Designing a nanobody against a Sphingomonadales acyl-CoA thioesterase

This site on a Sphingomonadales acyl-CoA thioesterase poses a problem of mixed chemistry. Its strands display aromatic and aliphatic side chains alongside charged ones, and its loops add more charges and exposed backbone. A binder has to cover the greasy parts while finding partners for the polar groups it takes out of water.

The target sequence is: MTPFERKITATQDDIDELGHVNNAVWVRWIQDMATAHWTAVADPDHVDAYVWVVTRHEIDYLRAVLPGETVTGHTWVGEAPKGARFDRHVEFVGEDGKPRVRAKTTWAIIDKASGRPIRVPPDVAAPFLK

The starting nanobody (VHH) is: QVQLQESGGGLVQPGGSLRLSCAASGFTISDYAMYWVRQAPEKGLEWVSTILPIEGIPYYKDSVKGRFTVSRDNAKNTLYLQMNSLKPEDAAQYYCAREVLEYNADDPYAYRGQGTQVTVSS

Here is the predicted structure of the unmutated complex.
């Protein structure tokens, strides 16, 4: 078990008129977790060759985050890819140990050279299935 | 119907160890964040530990880090808290709780058992 994690601190730019982190900002943070994990773990040649596009987000908003609060984000993949698609999990937890947002995101791999979806190559997926 | 039953409490000397268990029914323990919380006499509930769903990533209150370990056995649908190097300050009624999925729930520990008493005395 080797979860990828990052800390994010909410700033005033992240806050909506209700006084807490905007739901659209959470979508950006979910995608940032995935991008950071991909960049940190993937073979550089694979990063050069492929791009990922989101096809579906499933997001549970569990508890509000206020300006100045820090959350720890965790991301992992739980299942082998299915064709071009690879599901990713993201969970954000506050300093008080309570979950804030829980997400499952479906990504599709695009071959940069062809511009088309391809089946996820086994060697591309392998570092994320440990 | 969510049911949780804590056990394993008892009397221990300072520096001793106890292992708490929490048998869960009515839900799959690995699908939810699970908590250990505790309550000393005339005090509110105090968060002790969280274990996240699926991968079981643990979190701890600072004062118990290095001494307490949360874990679960998914086959038995049971949560555990291993407590080492116990201090008088750890004496409390201990509860396990399942997360409440209602947004900003007023009682995040509403799904909890009856608790098990931990007493630490010299």
């Amino acid at each position: 078990m080797t979860p990828f994690e990052r800390k994010i601190t909410a700033t005033q730019d992240d806050i909506d008129e209700l006084g807490h982190v905007n739901n659209a900002v959470w979508v950006r943070w979910i995608q940032d977790m995935a991008t950071a994990h991909w960049t940190a773990v993937a073979d550089p040649d694979h990063v050069d060759a492929y791009v990922w596009v989101v096809t579906r987000h499933e997001i549970d908003y569990l508890r509000a985050v206020l300006p100045g609060e820090t959350v720890t984000g965790h991301t992992w993949v739980g299942e082998a890819p299915k064709g071009a698609r690879f599901d990713r999990h993201v969970e954000f937890v506050g300093e008080d140990g309570k979950p804030r947002v829980r997400a499952k995101t479906t990504w599709a791999i695009i071959d940069k050279a062809s511009g088309r979806p391809i089946r996820v190559p086994p060697d591309v997926a392998a570092p994320f299935l440990k | 119907q969510v049911q949780l039953q804590e056990s394993g409490g008892g009397l221990v000397q300072p520096g001793g160890s106890l292992r708490l268990s929490c048998a869960a029914s009515g839900f799959t323990i690995s699908d939810y964040a699970m908590y250990w919380v505790r309550q000393a006499p005339e005090k509110g509930l105090e968060w002790v530990s969280t274990i996240l769903p699926i991968e079981g990533i643990p979190y701890y209150k600072d004062s118990v880090k290095g001494r307490f370990t949360v874990s679960r056995d998914n086959a038995k649908n049971t949560l555990y808290l291993q407590m080492n190097s116990l201090k008088p300050e750890d004496a409390a009624q201990y509860y396990c709780a399942r997360e409440v999925l209602e947004y900003n729930a007023d009682d995040p520990y509403a799904y909890r058992g009856q608790g098990t008493q931990v007493t630490v005395s010299s």

All structures here are computed, and the effect of each swap is inferred from those predictions rather than measured. Numbering is sequential along each chain and follows no antibody scheme.

The first mutant is Y103→W in the binder's CDR3, where the tyrosine lies against target residues Y61, L62, R63 and A64. The swap is predicted to make the binder far inferior to the starting design, which remains the working design. No reliable bound arrangement emerges, so there are no new contacts to read. The indole may be too bulky for a space that accepts a phenol.

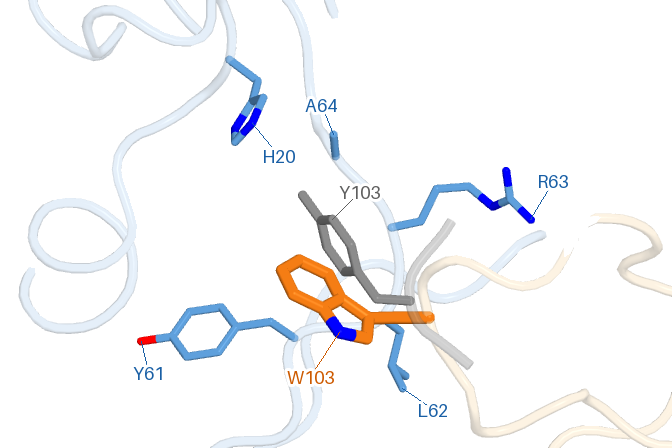
Y103→W laid onto the earlier pose, with the old side chain gray, the new one orange, and target residues H20, Y61, L62, R63 and A64 blue. Throughout, dashed lines are the polar contacts of just the one model drawn; the text follows the consensus of the predictions, so the two can differ.

T50→A changes a CDR2 threonine that hydrogen bonds to the backbone of target G97. Computed binding strength seems much lower than for the working design, and the mutant cannot be placed with confidence. Alanine has no hydroxyl, so it probably leaves that piece of target backbone without a partner.

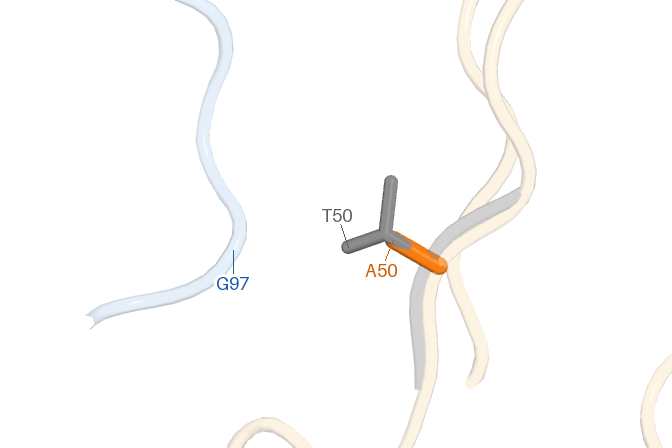
T50→A laid onto the earlier pose, with target G97.

A105→D puts an acid in CDR3, at a residue whose backbone hydrogen bonds to target R63. Against the working design, the computed outcome is strongly negative for binding. A salt bridge to the arginine looks plausible on paper, but no convincing complex forms. There may be too little room for a carboxylate while the backbone holds its position.

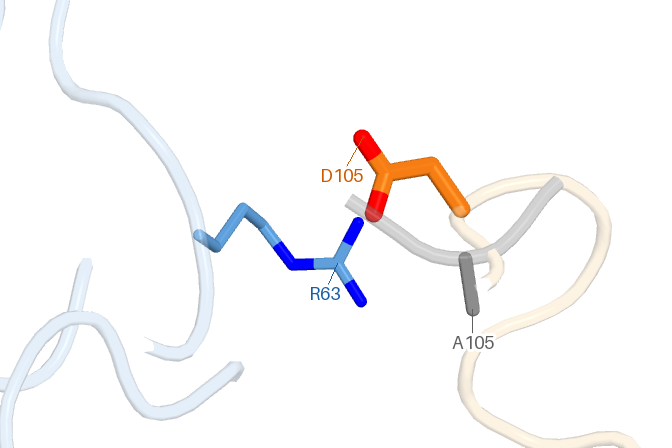
A105→D with target R63.

Y59→H replaces a CDR2 tyrosine that hydrogen bonds to target H74 and rests against both H74 and V93. The model has this mutant binding the target better, and it becomes the working design. Histidine keeps those interactions and also touches target T72. The smaller ring likely settles more comfortably onto the strands while still offering a polar atom.

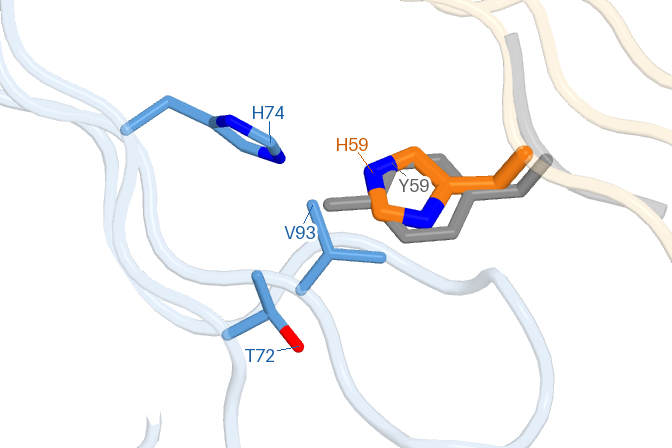
Y59→H with target T72, H74 and V93.

E99→P swaps the CDR3 glutamate that forms a salt bridge with target R102. The predicted verdict is sharply reduced binding, with no dependable placement on the target. Proline removes the charge and also constrains the backbone at the base of the loop, so either change could be responsible.

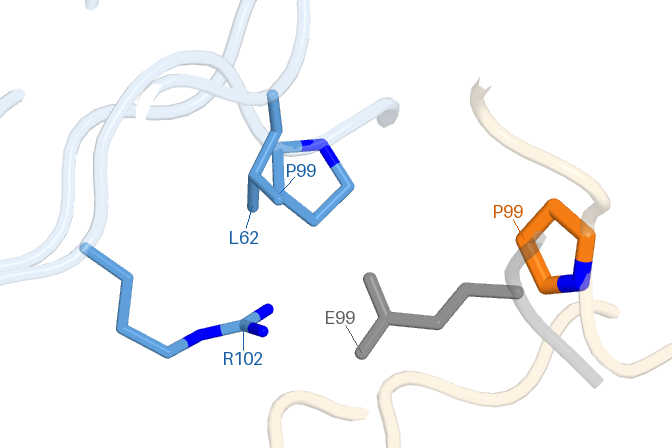
Binder E99→P laid onto the earlier pose, with target L62, P99 and R102.

I54→G concerns a CDR2 residue with no persistent target contact. If this swap is made, the binder is expected to bind much worse. Glycine makes no lasting contact either, but binder L52 loses target E91, binder I57 loses target W76, and binder H59 loses target T72. The isoleucine probably helps hold CDR2 in a shape that flexible glycine cannot maintain.

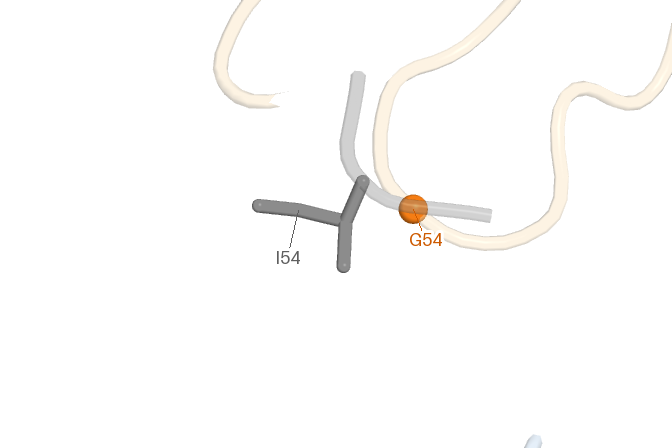
I54→G, with no target residue near enough to draw.

Y35→I is in CDR1, where the tyrosine leans on target K98 and P99. As modelled, it leaves the binder far inferior to the working design, without a well-defined complex. Isoleucine is hydrophobic but short and branched, and it presumably cannot supply the broad face that a ring offers to a proline and a lysine's carbon chain.

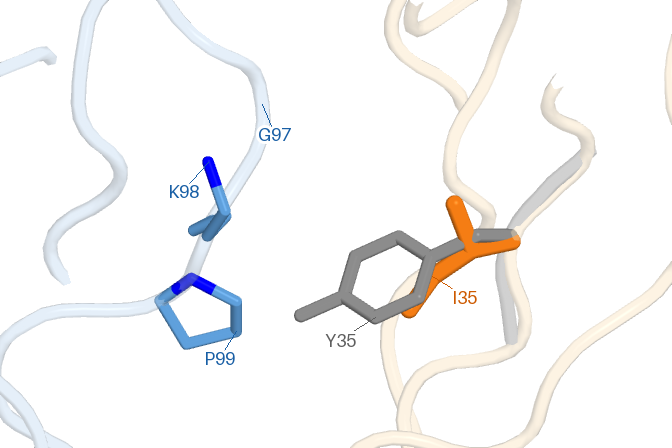
Y35→I laid onto the earlier pose, with target G97, K98 and P99.

Y103→Q returns to the CDR3 tyrosine, which in the working design covers target Y61, L62 and R63. Predicted binding strength is much lower, and the binder's position becomes uncertain. Glutamine can still hydrogen bond but has no ring. Together with the tryptophan result, this suggests that both a flat surface and its dimensions matter.

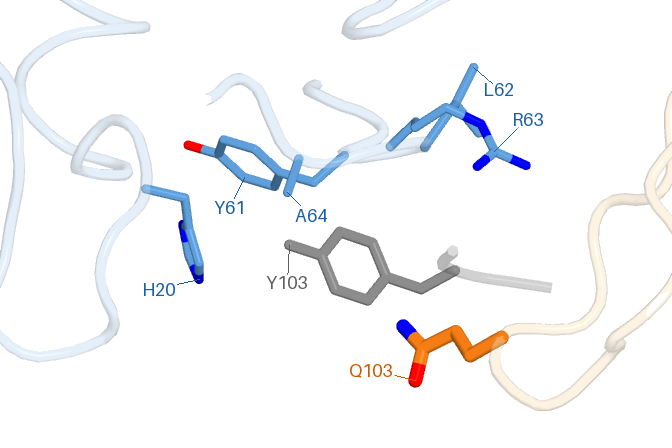
Y103→Q laid onto the earlier pose, with target H20, Y61, L62, R63 and A64.

A105→E places a longer acid where the binder's backbone meets target R63. The computed effect on binding is strongly negative, and no trustworthy pose results. Extra reach does not rescue the carboxylate, which is consistent with crowding at this position.

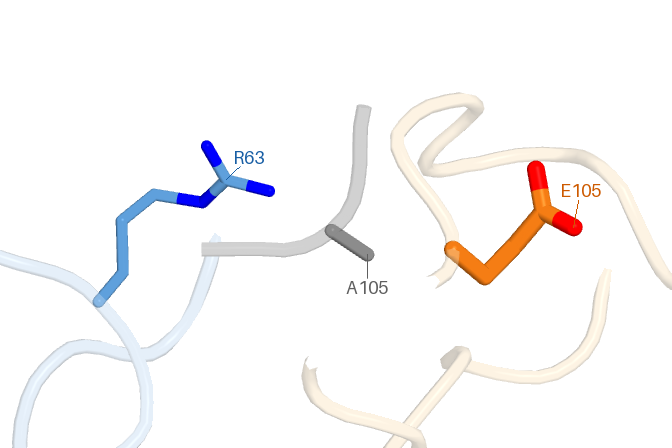
A105→E laid onto the earlier pose, with target R63.

A105→Q gives the same alanine, beside target R63, a neutral amide in place of its methyl. In the prediction this makes the nanobody bind far worse, again with no settled complex. Since glutamine fares like the acids, bulk is a likelier explanation than negative charge.

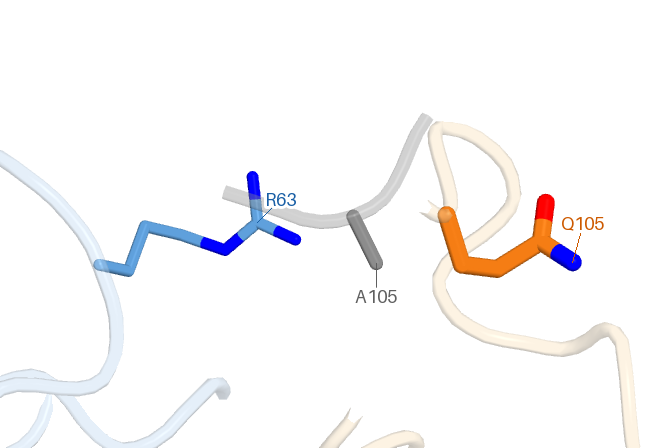
A105→Q laid onto the earlier pose, with target R63.

H59→F changes the CDR2 histidine that touches target T72, H74 and V93 and hydrogen bonds to H74. The model's verdict is greatly reduced binding, and it finds no reliable docking. Tyrosine and histidine both make that hydrogen bond and phenylalanine cannot, so this position appears to need a polar group on its ring.

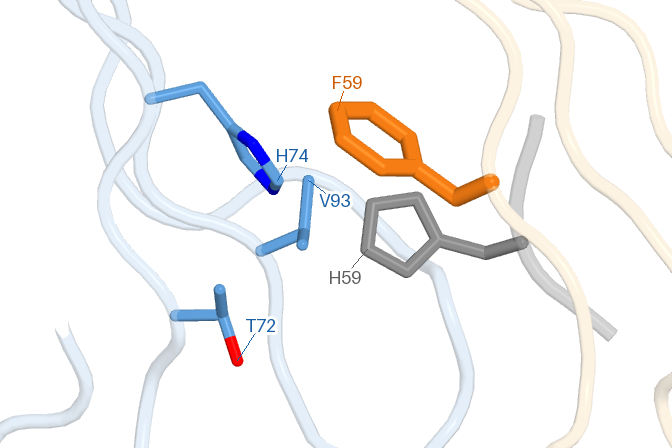
H59→F with target T72, H74 and V93.

Y35→Q puts a flexible polar side chain where the CDR1 ring meets target K98 and P99. With this swap, the nanobody is expected to bind much worse. Its bound geometry is unresolved, but polarity alone seems no better a substitute for tyrosine than the hydrophobicity of isoleucine.

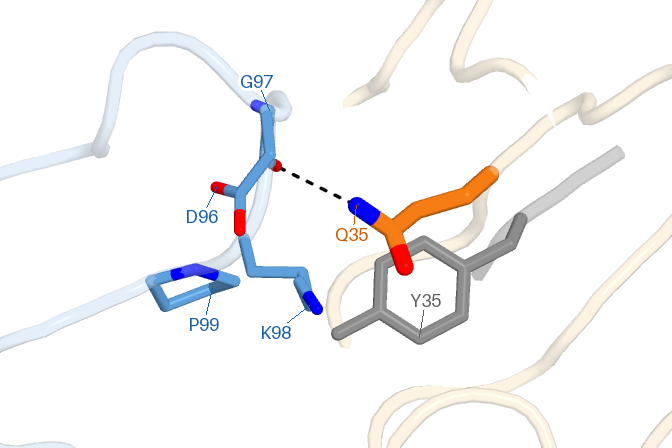
Y35→Q with target D96, G97, K98 and P99.

A105→S adds a hydroxyl to the CDR3 alanine whose backbone bonds to target R63. The prediction puts this mutant about on par with the working design, so alanine stays. Serine keeps the backbone hydrogen bond and adds no new contact. That supports the idea that the main chain does the work here and the side chain mostly needs to be small.

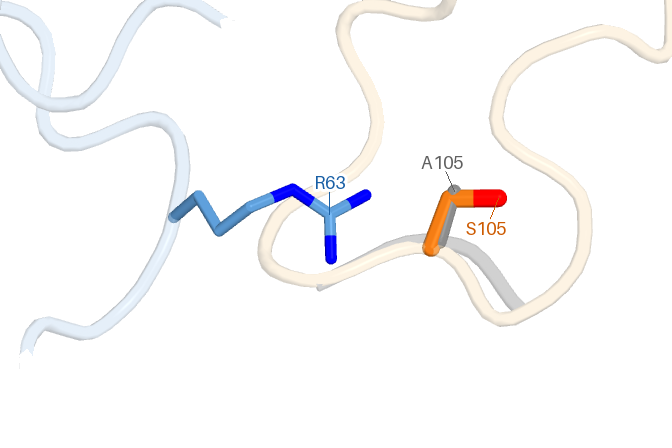
A105→S with target R63.

Y103→N sets a short amide in place of the binder's ring over target Y61, L62 and R63. Modelled binding strength seems far lower than for the working design, and no credible complex appears. Asparagine probably cannot span this stretch, which leaves tyrosine ahead of both larger and smaller replacements.

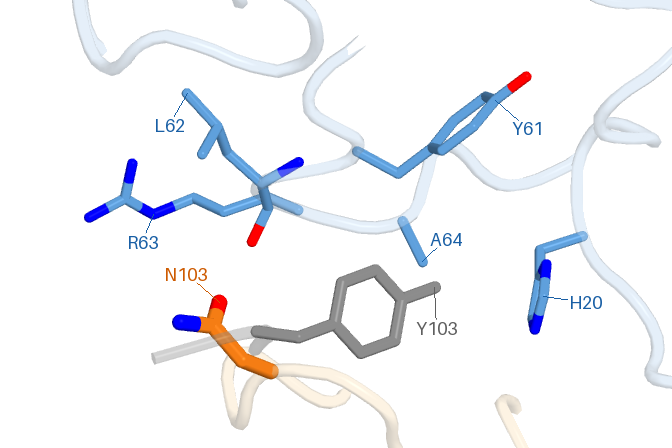
Y103→N with target H20, Y61, L62, R63 and A64.

Y109→L alters another CDR3 tyrosine, which at this stage touches target K98. The computed outcome is heavily negative for binding. Leucine has no consistent contact with the target, and over in CDR2, binder I57 loses its contact with target H74. The ring may help set how the whole nanobody sits, in addition to touching the lysine.

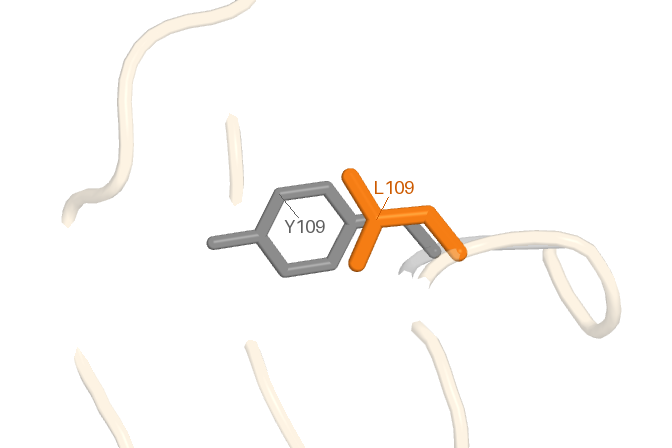
Y109→L with the old binder laid onto the new pose and no target residue near enough to draw.

D31→K reverses the charge of a CDR1 residue that has no stable contact with the target. This is predicted to make the nanobody bind better, and K31 joins H59 in the working design. The lysine finds no steady partner either, so the contacts do not explain the gain. Longer-range electrostatics or a shift in loop preference is possible.

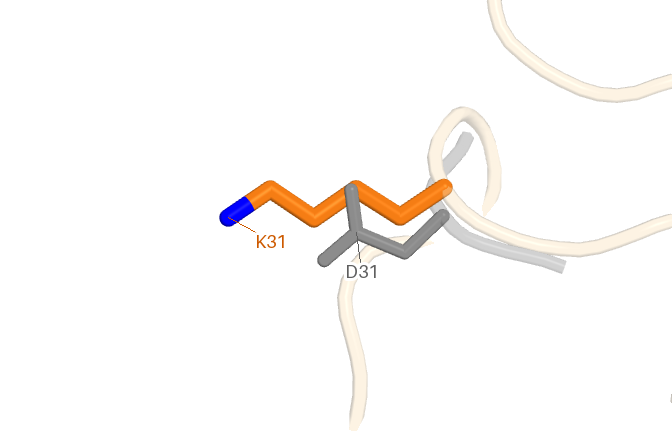
D31→K, with no target residue near enough to draw.

E55→M changes a CDR2 glutamate that, in the working design, lies against target W76. The computed verdict is improved binding, and the swap is carried forward. Methionine keeps W76 and also reaches target M1 and P3. Elsewhere, binder T50 now presses against target G97, and binder P53 regains the contact with target E91 seen at the start. A flexible nonpolar chain likely suits this greasy patch better than a carboxylate, which is costly to pull out of water.

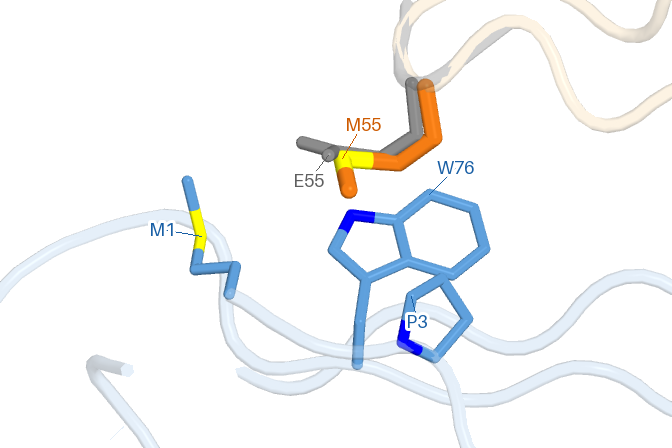
E55→M with target M1, P3 and W76.

Y35→R brings a long cation to the CDR1 position that rests on target K98 and P99. If it is made, the binder is expected to bind far worse, and the prediction gives no secure pose. Repulsion from the lysine could contribute, but loss of the tyrosine ring is what this mutant shares with the isoleucine and glutamine versions.

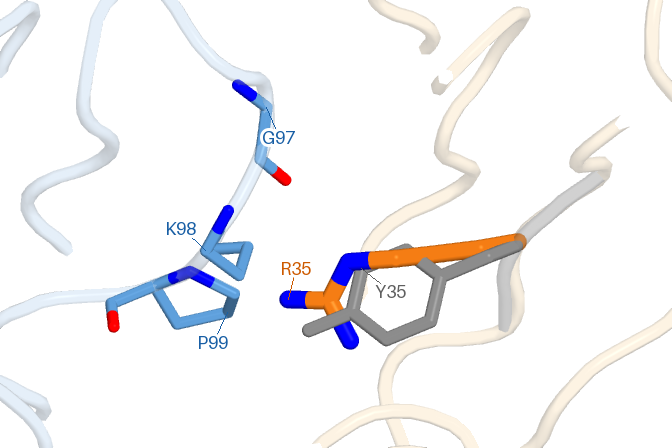
Y35→R laid onto the earlier pose, with target G97, K98 and P99.

The best design overall combines D31→K, E55→M and Y59→H. It is predicted to bind far better than the starting nanobody, and its interface is modelled with confidence.

Its sequence is: QVQLQESGGGLVQPGGSLRLSCAASGFTISKYAMYWVRQAPEKGLEWVSTILPIMGIPHYKDSVKGRFTVSRDNAKNTLYLQMNSLKPEDAAQYYCAREVLEYNADDPYAYRGQGTQVTVSS

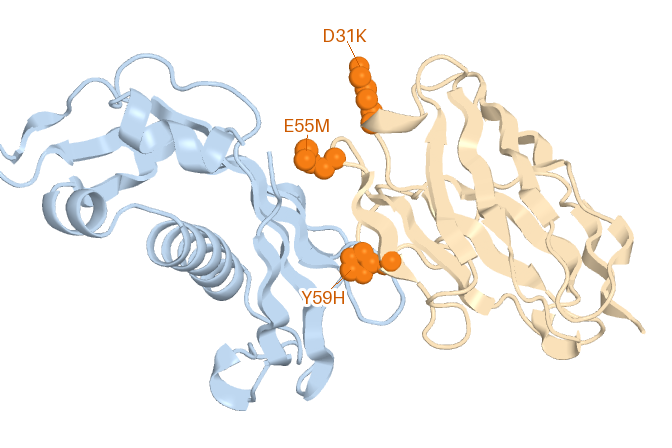
The whole final complex, with the target pale blue, the binder pale orange and the side chains that differ from the start as orange spheres.

For this target, the predictions favor a CDR2 that covers the strands with mostly nonpolar side chains and a few well-placed polar ones. That means methionine at binder position 55 for the patch of target M1, P3 and W76, a hydrogen-bonding ring at 59 for target H74 (histidine is the best of those tried), and threonine at 50 for the backbone of target G97. On either side, they favor tyrosines at binder 35 and 103 against the target's loops, glutamate at binder 99 opposite target R102, and alanine or serine at 105, whose backbone meets target R63. Binder A33, W47, L52, P53, I57, N104 and P108 complete the modelled interface, though no swap tests them.

Away from the steady contacts of the final complex, the predictions favor lysine at binder 31 and keeping I54 and Y109, which may support the binding geometry. They argue against glycine at 54, proline at 99, anything larger than serine at 105, stripping the polar group from 50 or 59, and trading the tyrosines at 35 and 103 for side chains of a different shape.